Student: What surface does this 94-residue minibinder cover on its target, a DUF2742 domain-containing protein from Nocardioides bruguierae?

The target sequence is MTNRTETERHSSLPAGGPGTPDEDDEVVVGPLRLRALRHAGPFWDGEGHLSDDVDVLRAWLGASRGLIEDALAWARAYQDLADDPGPAWRRRHWDQQQVLLRRLADEVSPGIEVEPALDEPPATPW

The starting binder is PLPKSLEGKIDFPFLPLKDKNGNTFLVKVLSEDSSKLMKVRLKNRKEIRKILRDPSLSPEEKAEEIRKFFEERGVEVDVEPLPPGSPAYDYYLQ

A model of the two together, with the target as the first chain:
Amino acid sequence: MTNRTETERHSSLPAGGPGTPDEDDEVVVGPLRLRALRHAGPFWDGEGHLSDDVDVLRAWLGASRGLIEDALAWARAYQDLADDPGPAWRRRHWDQQQVLLRRLADEVSPGIEVEPALDEPPATPW
Amino acid sequence: PLPKSLEGKIDFPFLPLKDKNGNTFLVKVLSEDSSKLMKVRLKNRKEIRKILRDPSLSPEEKAEEIRKFFEERGVEVDVEPLPPGSPAYDYYLQ
């Protein structure tokens, strides 16, 4: 399956050479984003949805289990809505997202950029 | 915890993948085994990334290579390429 791992690591320089990161080896590609979506989980990077598995996300992000579980619960609260929840709910949900983004920025492994938290919601929330 | 239409389901139903041009590739498992989809994705991120980053492939060719990649590993999927701004993107991901 992954036949180049053994040979290329020993017999030739990695694609980026010694000491140079290679995009093919990145665990998180581009900024980590949190998204509230109907049909996908909340953790995203520049290549799309990452994983919903808490243990995988802990390993990939370096974030605590509690933070990851809080983000998953935040996303599920959106998915659990039966109706349009109204602007007060949307504002509180958005505020919670900003708290999670700040916590993620504090906890993620070095080299992972997290999308910045904002002080005010966009005029057209996504 | 899940909306009524999703009661009894444990997993989110799609795996969205993106290339650097903004195309989204919605990978939807055709069997009942969505956990196998995720296992194949987790074990093969670098190989899938190579397909996504191949400049010689059109979005449609990328979608077919991804479909074949999962099929060869025992997972039957449908892969729908969605260009940036596609109406189907809004339906599946909003």

Tutor: Mostly loops. One carries the acidic D24, D25 and E26, and another stretch runs through H39, W44, D45, E47 and H49, with the helical W60 nearby. The binder's first strand pairs with the target backbone, while its second helix presents basic side chains. All structures and effects on binding here are computed estimates, untested by experiment.

Student: In that helix, binder R41 hydrogen-bonds to the backbone of target H49. What does R41T do?

Tutor: It is expected to reduce affinity. The mutant has no reliably predicted binding pose. Threonine is probably too short to reach that backbone, so the starting design remains the incumbent.

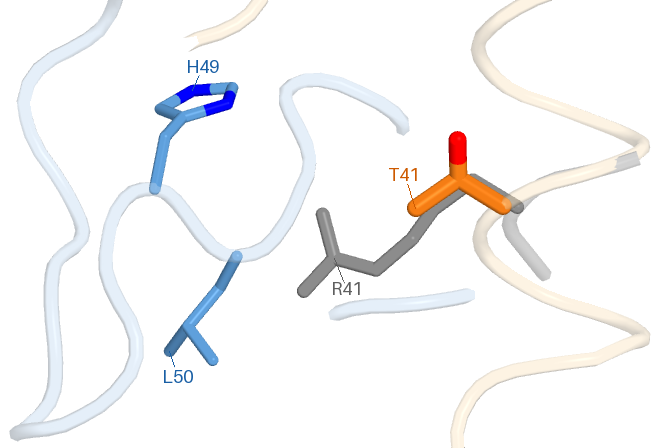
R41T overlaid on the earlier pose near H49 and L50, with the old side chain gray, the new one orange and target residues blue. The close-ups each come from a single predicted structure, whose polar contacts are dashed; the text goes by what most predictions agree on, which may be fewer bonds.

Student: Binder P16, in the first strand, rests against target W44 and makes a backbone hydrogen bond with H49. How does P16L fare?

Tutor: This edit is expected to enhance affinity, and the mutant becomes the incumbent. The pose shifts, but both contacts persist. Leucine may suit a strand better than proline while giving the tryptophan more nonpolar surface.

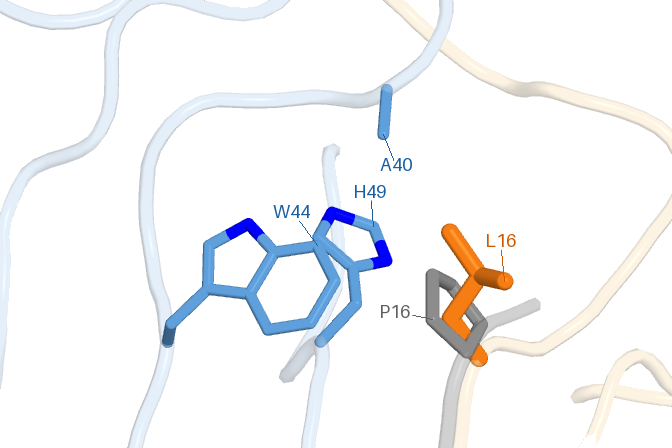
P16L beside target A40, W44 and H49.

Student: Binder R49, in the second helix, bonds to the backbone of target E23, D24 and E26 and forms a salt bridge with E47. What about R49D?

Tutor: Affinity is expected to fall, and the mutant cannot be placed with confidence. A short, negative side chain presumably forfeits those bonds and repels the surrounding acids.

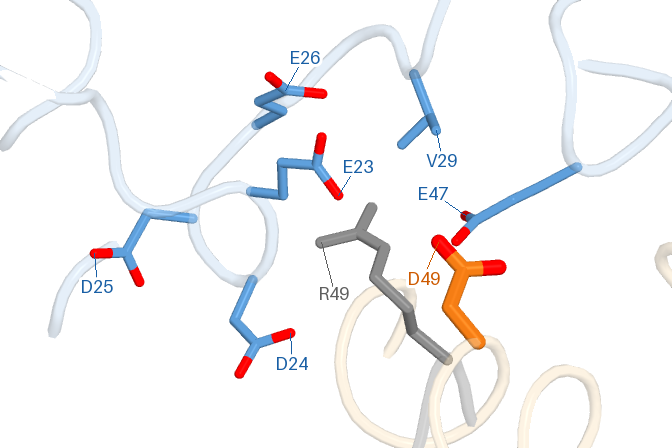
R49D overlaid on the earlier pose near target E23, D24, E26 and E47.

Student: Binder Y91, in the fourth helix, lies against target H39. What happens with Y91L?

Tutor: It is expected to reduce affinity. Leucine still contacts H39 and bonds to it through its own backbone, but the pose moves and binder R49 loses its bond to target E23. An aromatic ring may fit the histidine better.

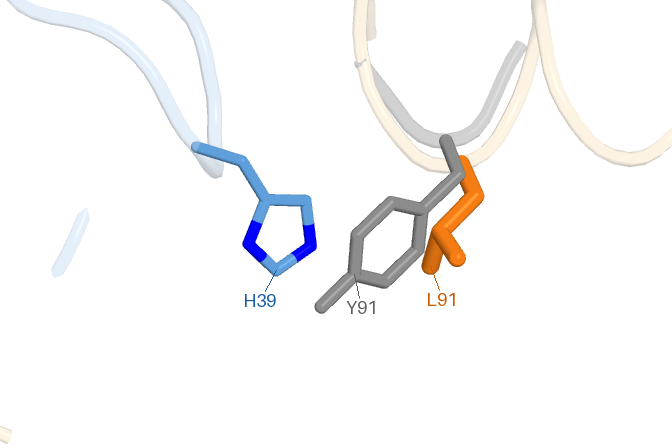
Y91L beside target H39.

Student: F14M and K18Q come together in the first strand. Binder F14 grazes target H39, while K18 contacts W44, E47 and G48 and pairs with the E47 backbone. What is the result?

Tutor: The pair is expected to enhance affinity and joins P16L in the incumbent. Both positions keep their contacts. In a shifted pose, binder R41 gains a bond to the target L50 backbone, and binder Y92 meets H39. Removing a positive charge near target R35 could help, but neither edit can be credited alone.

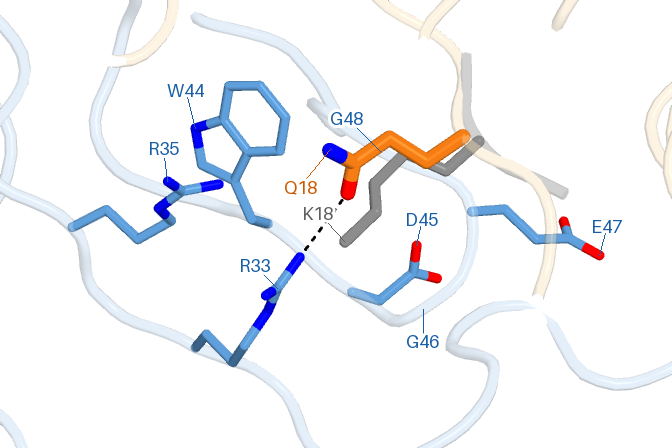
K18Q among target R35, W44, E47 and G48.

Student: Binder P1, in the opening loop, has no lasting target contact. What does P1R change?

Tutor: It is expected to reduce affinity sharply. Arginine finds no steady partner either, yet the pose shifts, binder R41 loses its L50 bond, and Y91 and Y92 lose interactions with target H39. The contacts do not explain why this edit has such reach.

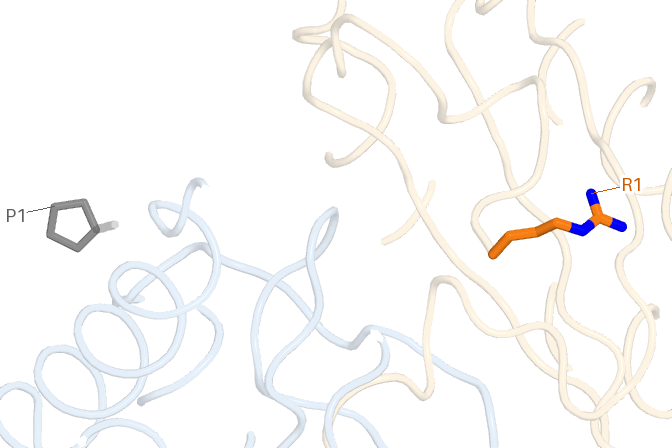
P1R with the old binder overlaid on the new pose and no target residue close enough to show.

Student: Binder L16 contacts target W44 and the H49 backbone. What about L16A?

Tutor: Expect reduced affinity. Alanine keeps both contacts, and as the pose moves, binder M14 settles against target H39 and Y91 against P122. However, the R41 bond to L50, the Y91 bond to H39 and the binder R45 salt bridge to E47 disappear. Since leucine outperforms both alanine and proline, its larger nonpolar side chain probably matters.

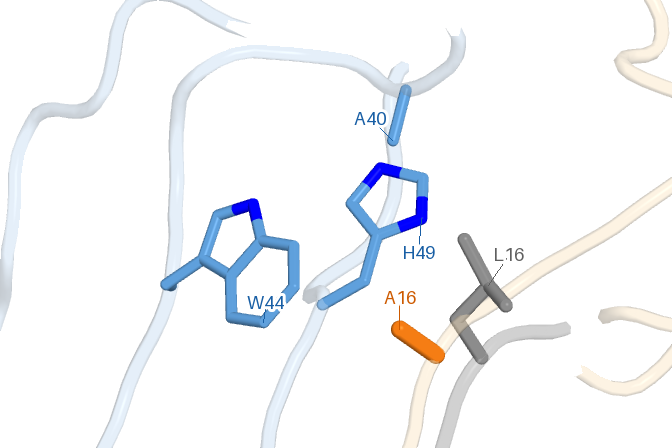
L16A beside target A40, W44 and H49.

Student: And P1K, replacing that same noncontacting proline?

Tutor: A large reduction in affinity is expected, and no dependable pose emerges. Both basic replacements fare badly, though whether added charge or loss of proline is responsible remains unclear.

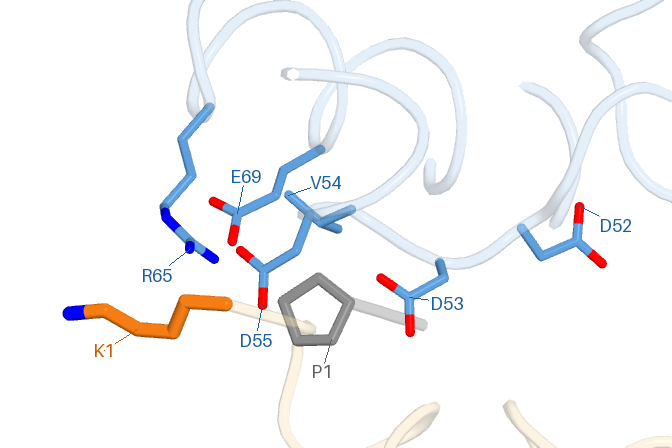
P1K overlaid on the earlier pose near target D52, D53, D55, R65 and E69.

Student: Binder L42, in the second helix, leans on target W60. How does L42E do?

Tutor: It is expected to enhance affinity and is carried into the incumbent. Glutamate retains W60, adds contact with V56 and hydrogen-bonds to S51. Its methylene groups probably serve the nonpolar neighbors while its tip satisfies the serine. The pose adjusts, bringing binder F12 against target H39 and A40 and bonding the binder L93 backbone to R35, although some contacts go, including the R41 bond to L50.

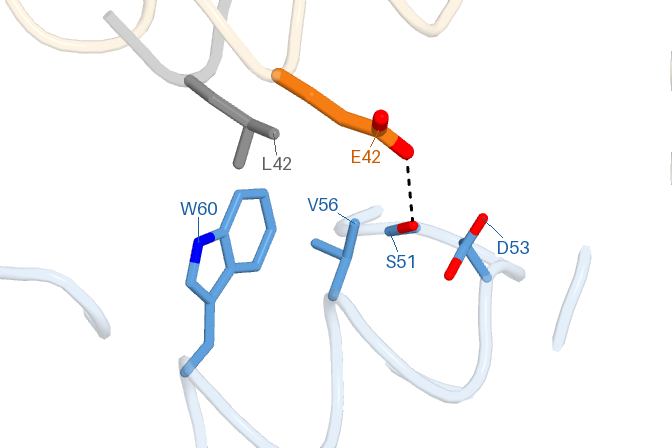
L42E among target S51, D53, V56 and W60.

Student: Binder Y91 now both hydrogen-bonds to target H39 and rests on it. What about Y91T?

Tutor: Affinity is expected to drop steeply. Threonine leaves H39 and only brushes target A36 and Y78. In the altered pose, binder Y92 also loses H39, and L93 loses its R35 bond. A hydroxyl on so short a side chain apparently cannot replace tyrosine.

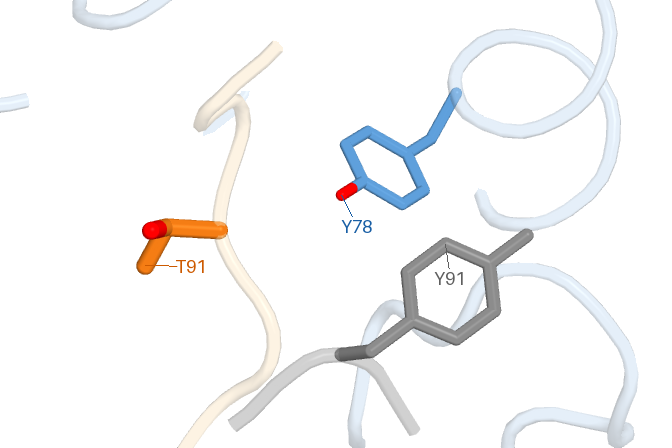
Y91T near target Y78, with the old binder overlaid on the new pose.

Student: Binder Q18 lies along target E47 and G48, and binder K46 forms a salt bridge with D25. What do Q18K and K46S do together?

Tutor: They are expected to reduce affinity greatly. Lysine keeps the strand contacts but puts positive charge near target R35, while serine gives up the salt bridge and just skims D24. Binder L52 also loses E47, and L93 its R35 bond. Either edit could be responsible.

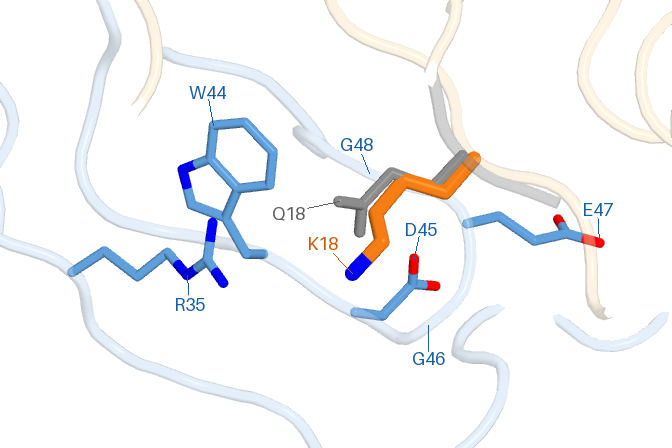
Q18K beside target R35, W44, E47 and G48.

Student: What about L16A with R49K? Binder L16 contacts target W44 and H49, while R49 engages D24, E26 and E47.

Tutor: The expected reduction in affinity is large. Alanine keeps its contacts. Lysine bonds to the E23 and E26 backbone but lacks the E47 salt bridge, and in the shifted pose binder R45 loses its E47 bridge too. Arginine's broad, multiply bonding tip may matter beyond its charge, but L16A is unfavorable alone in an earlier incumbent, so the blame cannot be divided.

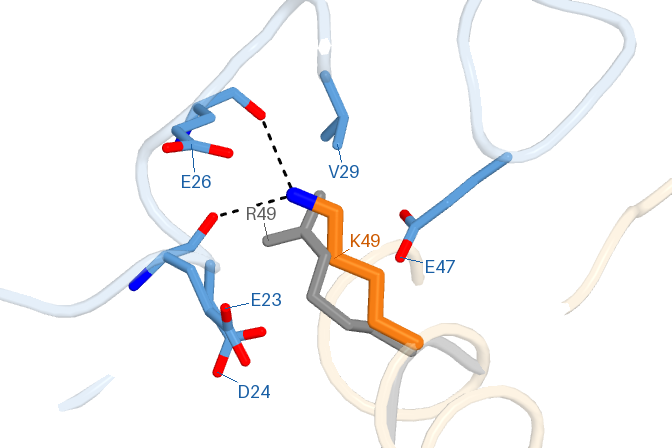
R49K near target E23, D24, E26 and E47, with the old binder overlaid on the new pose.

Student: How does Y91N fare, given that binder tyrosine's bond and contact with target H39?

Tutor: It is expected to reduce affinity. Asparagine makes no persistent target contact, and binder F12 also parts from H39. With leucine, threonine and asparagine all falling short, tyrosine's ring and reach seem important.

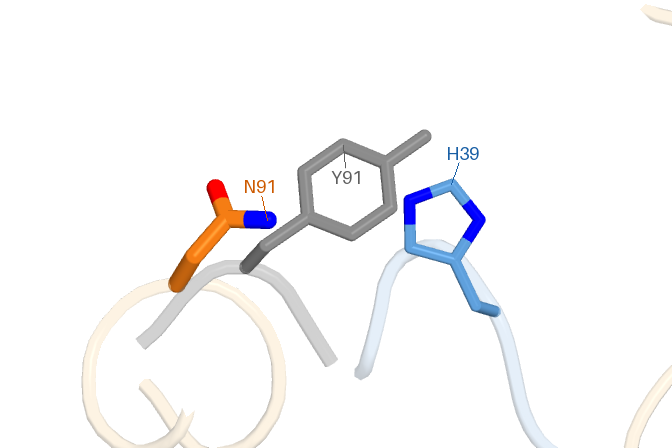
Y91N near target H39.

Student: Q18K now comes with E42R. Binder Q18 contacts target E47 and G48, while E42 bonds to S51 and touches V56 and W60. What follows?

Tutor: The combination is expected to reduce affinity substantially. Lysine preserves the strand contacts, and arginine keeps V56 and W60 but loses S51. Binder L52 again leaves E47. The missing serine bond and the extra positive charge are both plausible causes.

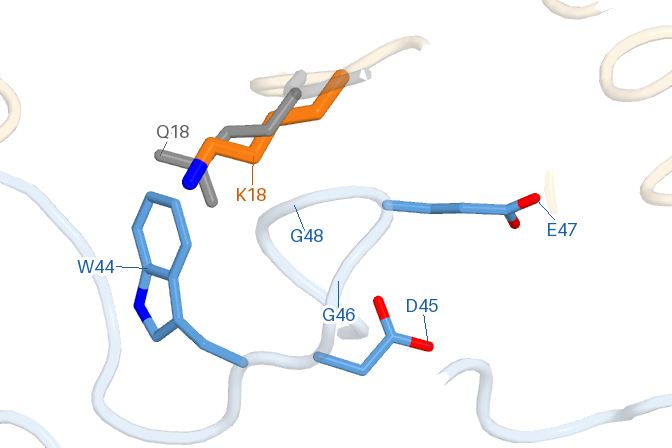
Q18K beside target W44, G46, E47 and G48.

Student: What about I10S with Q18R? Binder I10, in the first helix, has no stable target contact, and Q18 sits along E47 and G48.

Tutor: Much lower affinity is expected. Serine stays off the target, while arginine keeps E47 but loses G48. Binder L93 loses both R35 and W44. A basic residue at 18 is again suspect, but removing isoleucine could also disturb the binder's fold.

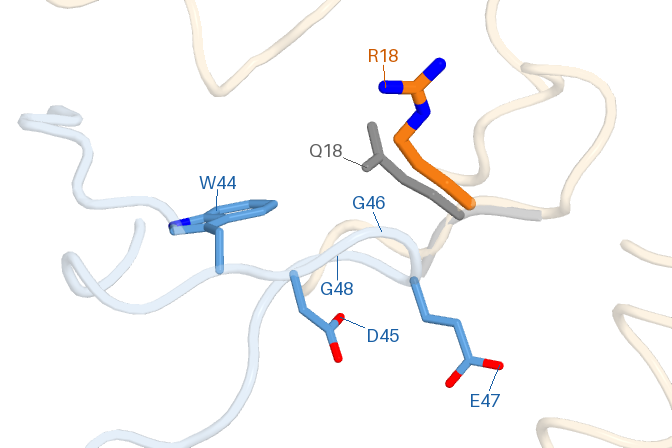
Q18R beside target W44, G46, E47 and G48.

Student: And Q18Y alone, replacing the binder's glutamine against target E47 and G48?

Tutor: It is expected to reduce affinity markedly. Tyrosine keeps those contacts and adds W44 and G46, but the pose shifts, with binder F12 and Y92 leaving H39 and L52 leaving E47. The ring may gain local contact at the expense of the wider fit, so charge seems not to be the only concern here.

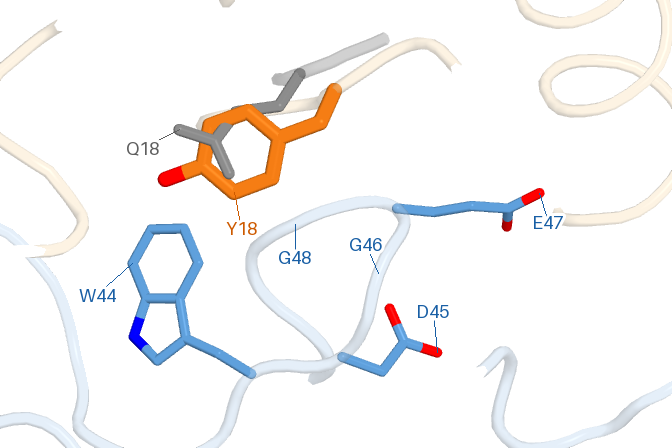
Q18Y among target W44, G46, E47 and G48.

Student: Binder L93, in the fourth helix, rests on target W44 and bonds through its backbone to R35. What does L93A do?

Tutor: A steep fall in affinity is expected. Alanine loses W44 and hardly reaches R35. The binder repositions, gaining a salt bridge from its D90 to R35, but Y91 and Y92 no longer nestle against H39. Leucine probably anchors this helix on the tryptophan.

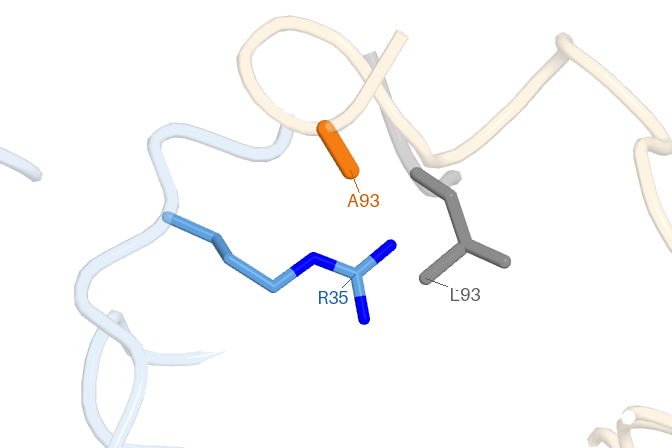
L93A near target R35.

Student: Which design comes out best overall?

Tutor: The incumbent carrying F14M, P16L, K18Q and L42E. It is expected to enhance affinity greatly over the start, and its interface is predicted with confidence.

Its sequence is PLPKSLEGKIDFPMLLLQDKNGNTFLVKVLSEDSSKLMKVREKNRKEIRKILRDPSLSPEEKAEEIRKFFEERGVEVDVEPLPPGSPAYDYYLQ

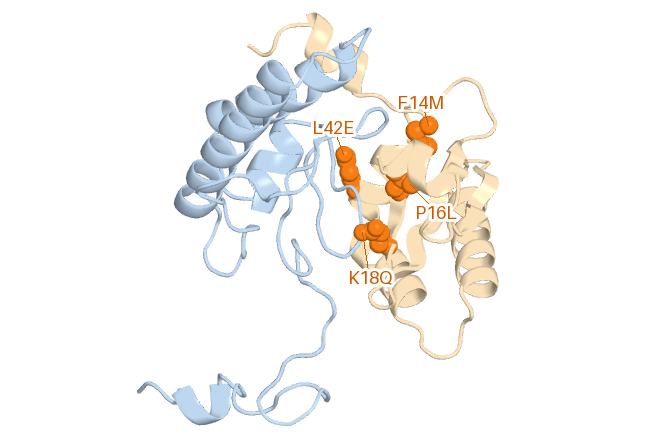
The final complex, with the target pale blue, the binder pale orange and side chains differing from the start as orange spheres.

Student: What does this target want from a binder?

Tutor: The predictions favor a strand paired with the target backbone at E47 and H49, with leucine at binder position 16 against W44 and a neutral, modestly sized glutamine at 18. In the second helix, they favor long basic side chains: R41 reaching the H49 backbone, and R45, K46, R49 and R53 facing the acids D24, D25, D45 and E47, although R45 and R53 are never edited. Position 42 does best with glutamate, which bonds to S51 while lying against V56 and W60. In the fourth helix, they favor tyrosine at 91 against H39 and leucine at 93 against W44.

They disfavor shortening binder residues 16, 41, 91 or 93, an acid at 49, tyrosine at 18, and lysine or arginine in place of P1. Basic residues at 18 also look unfavorable, though that evidence comes only from paired edits.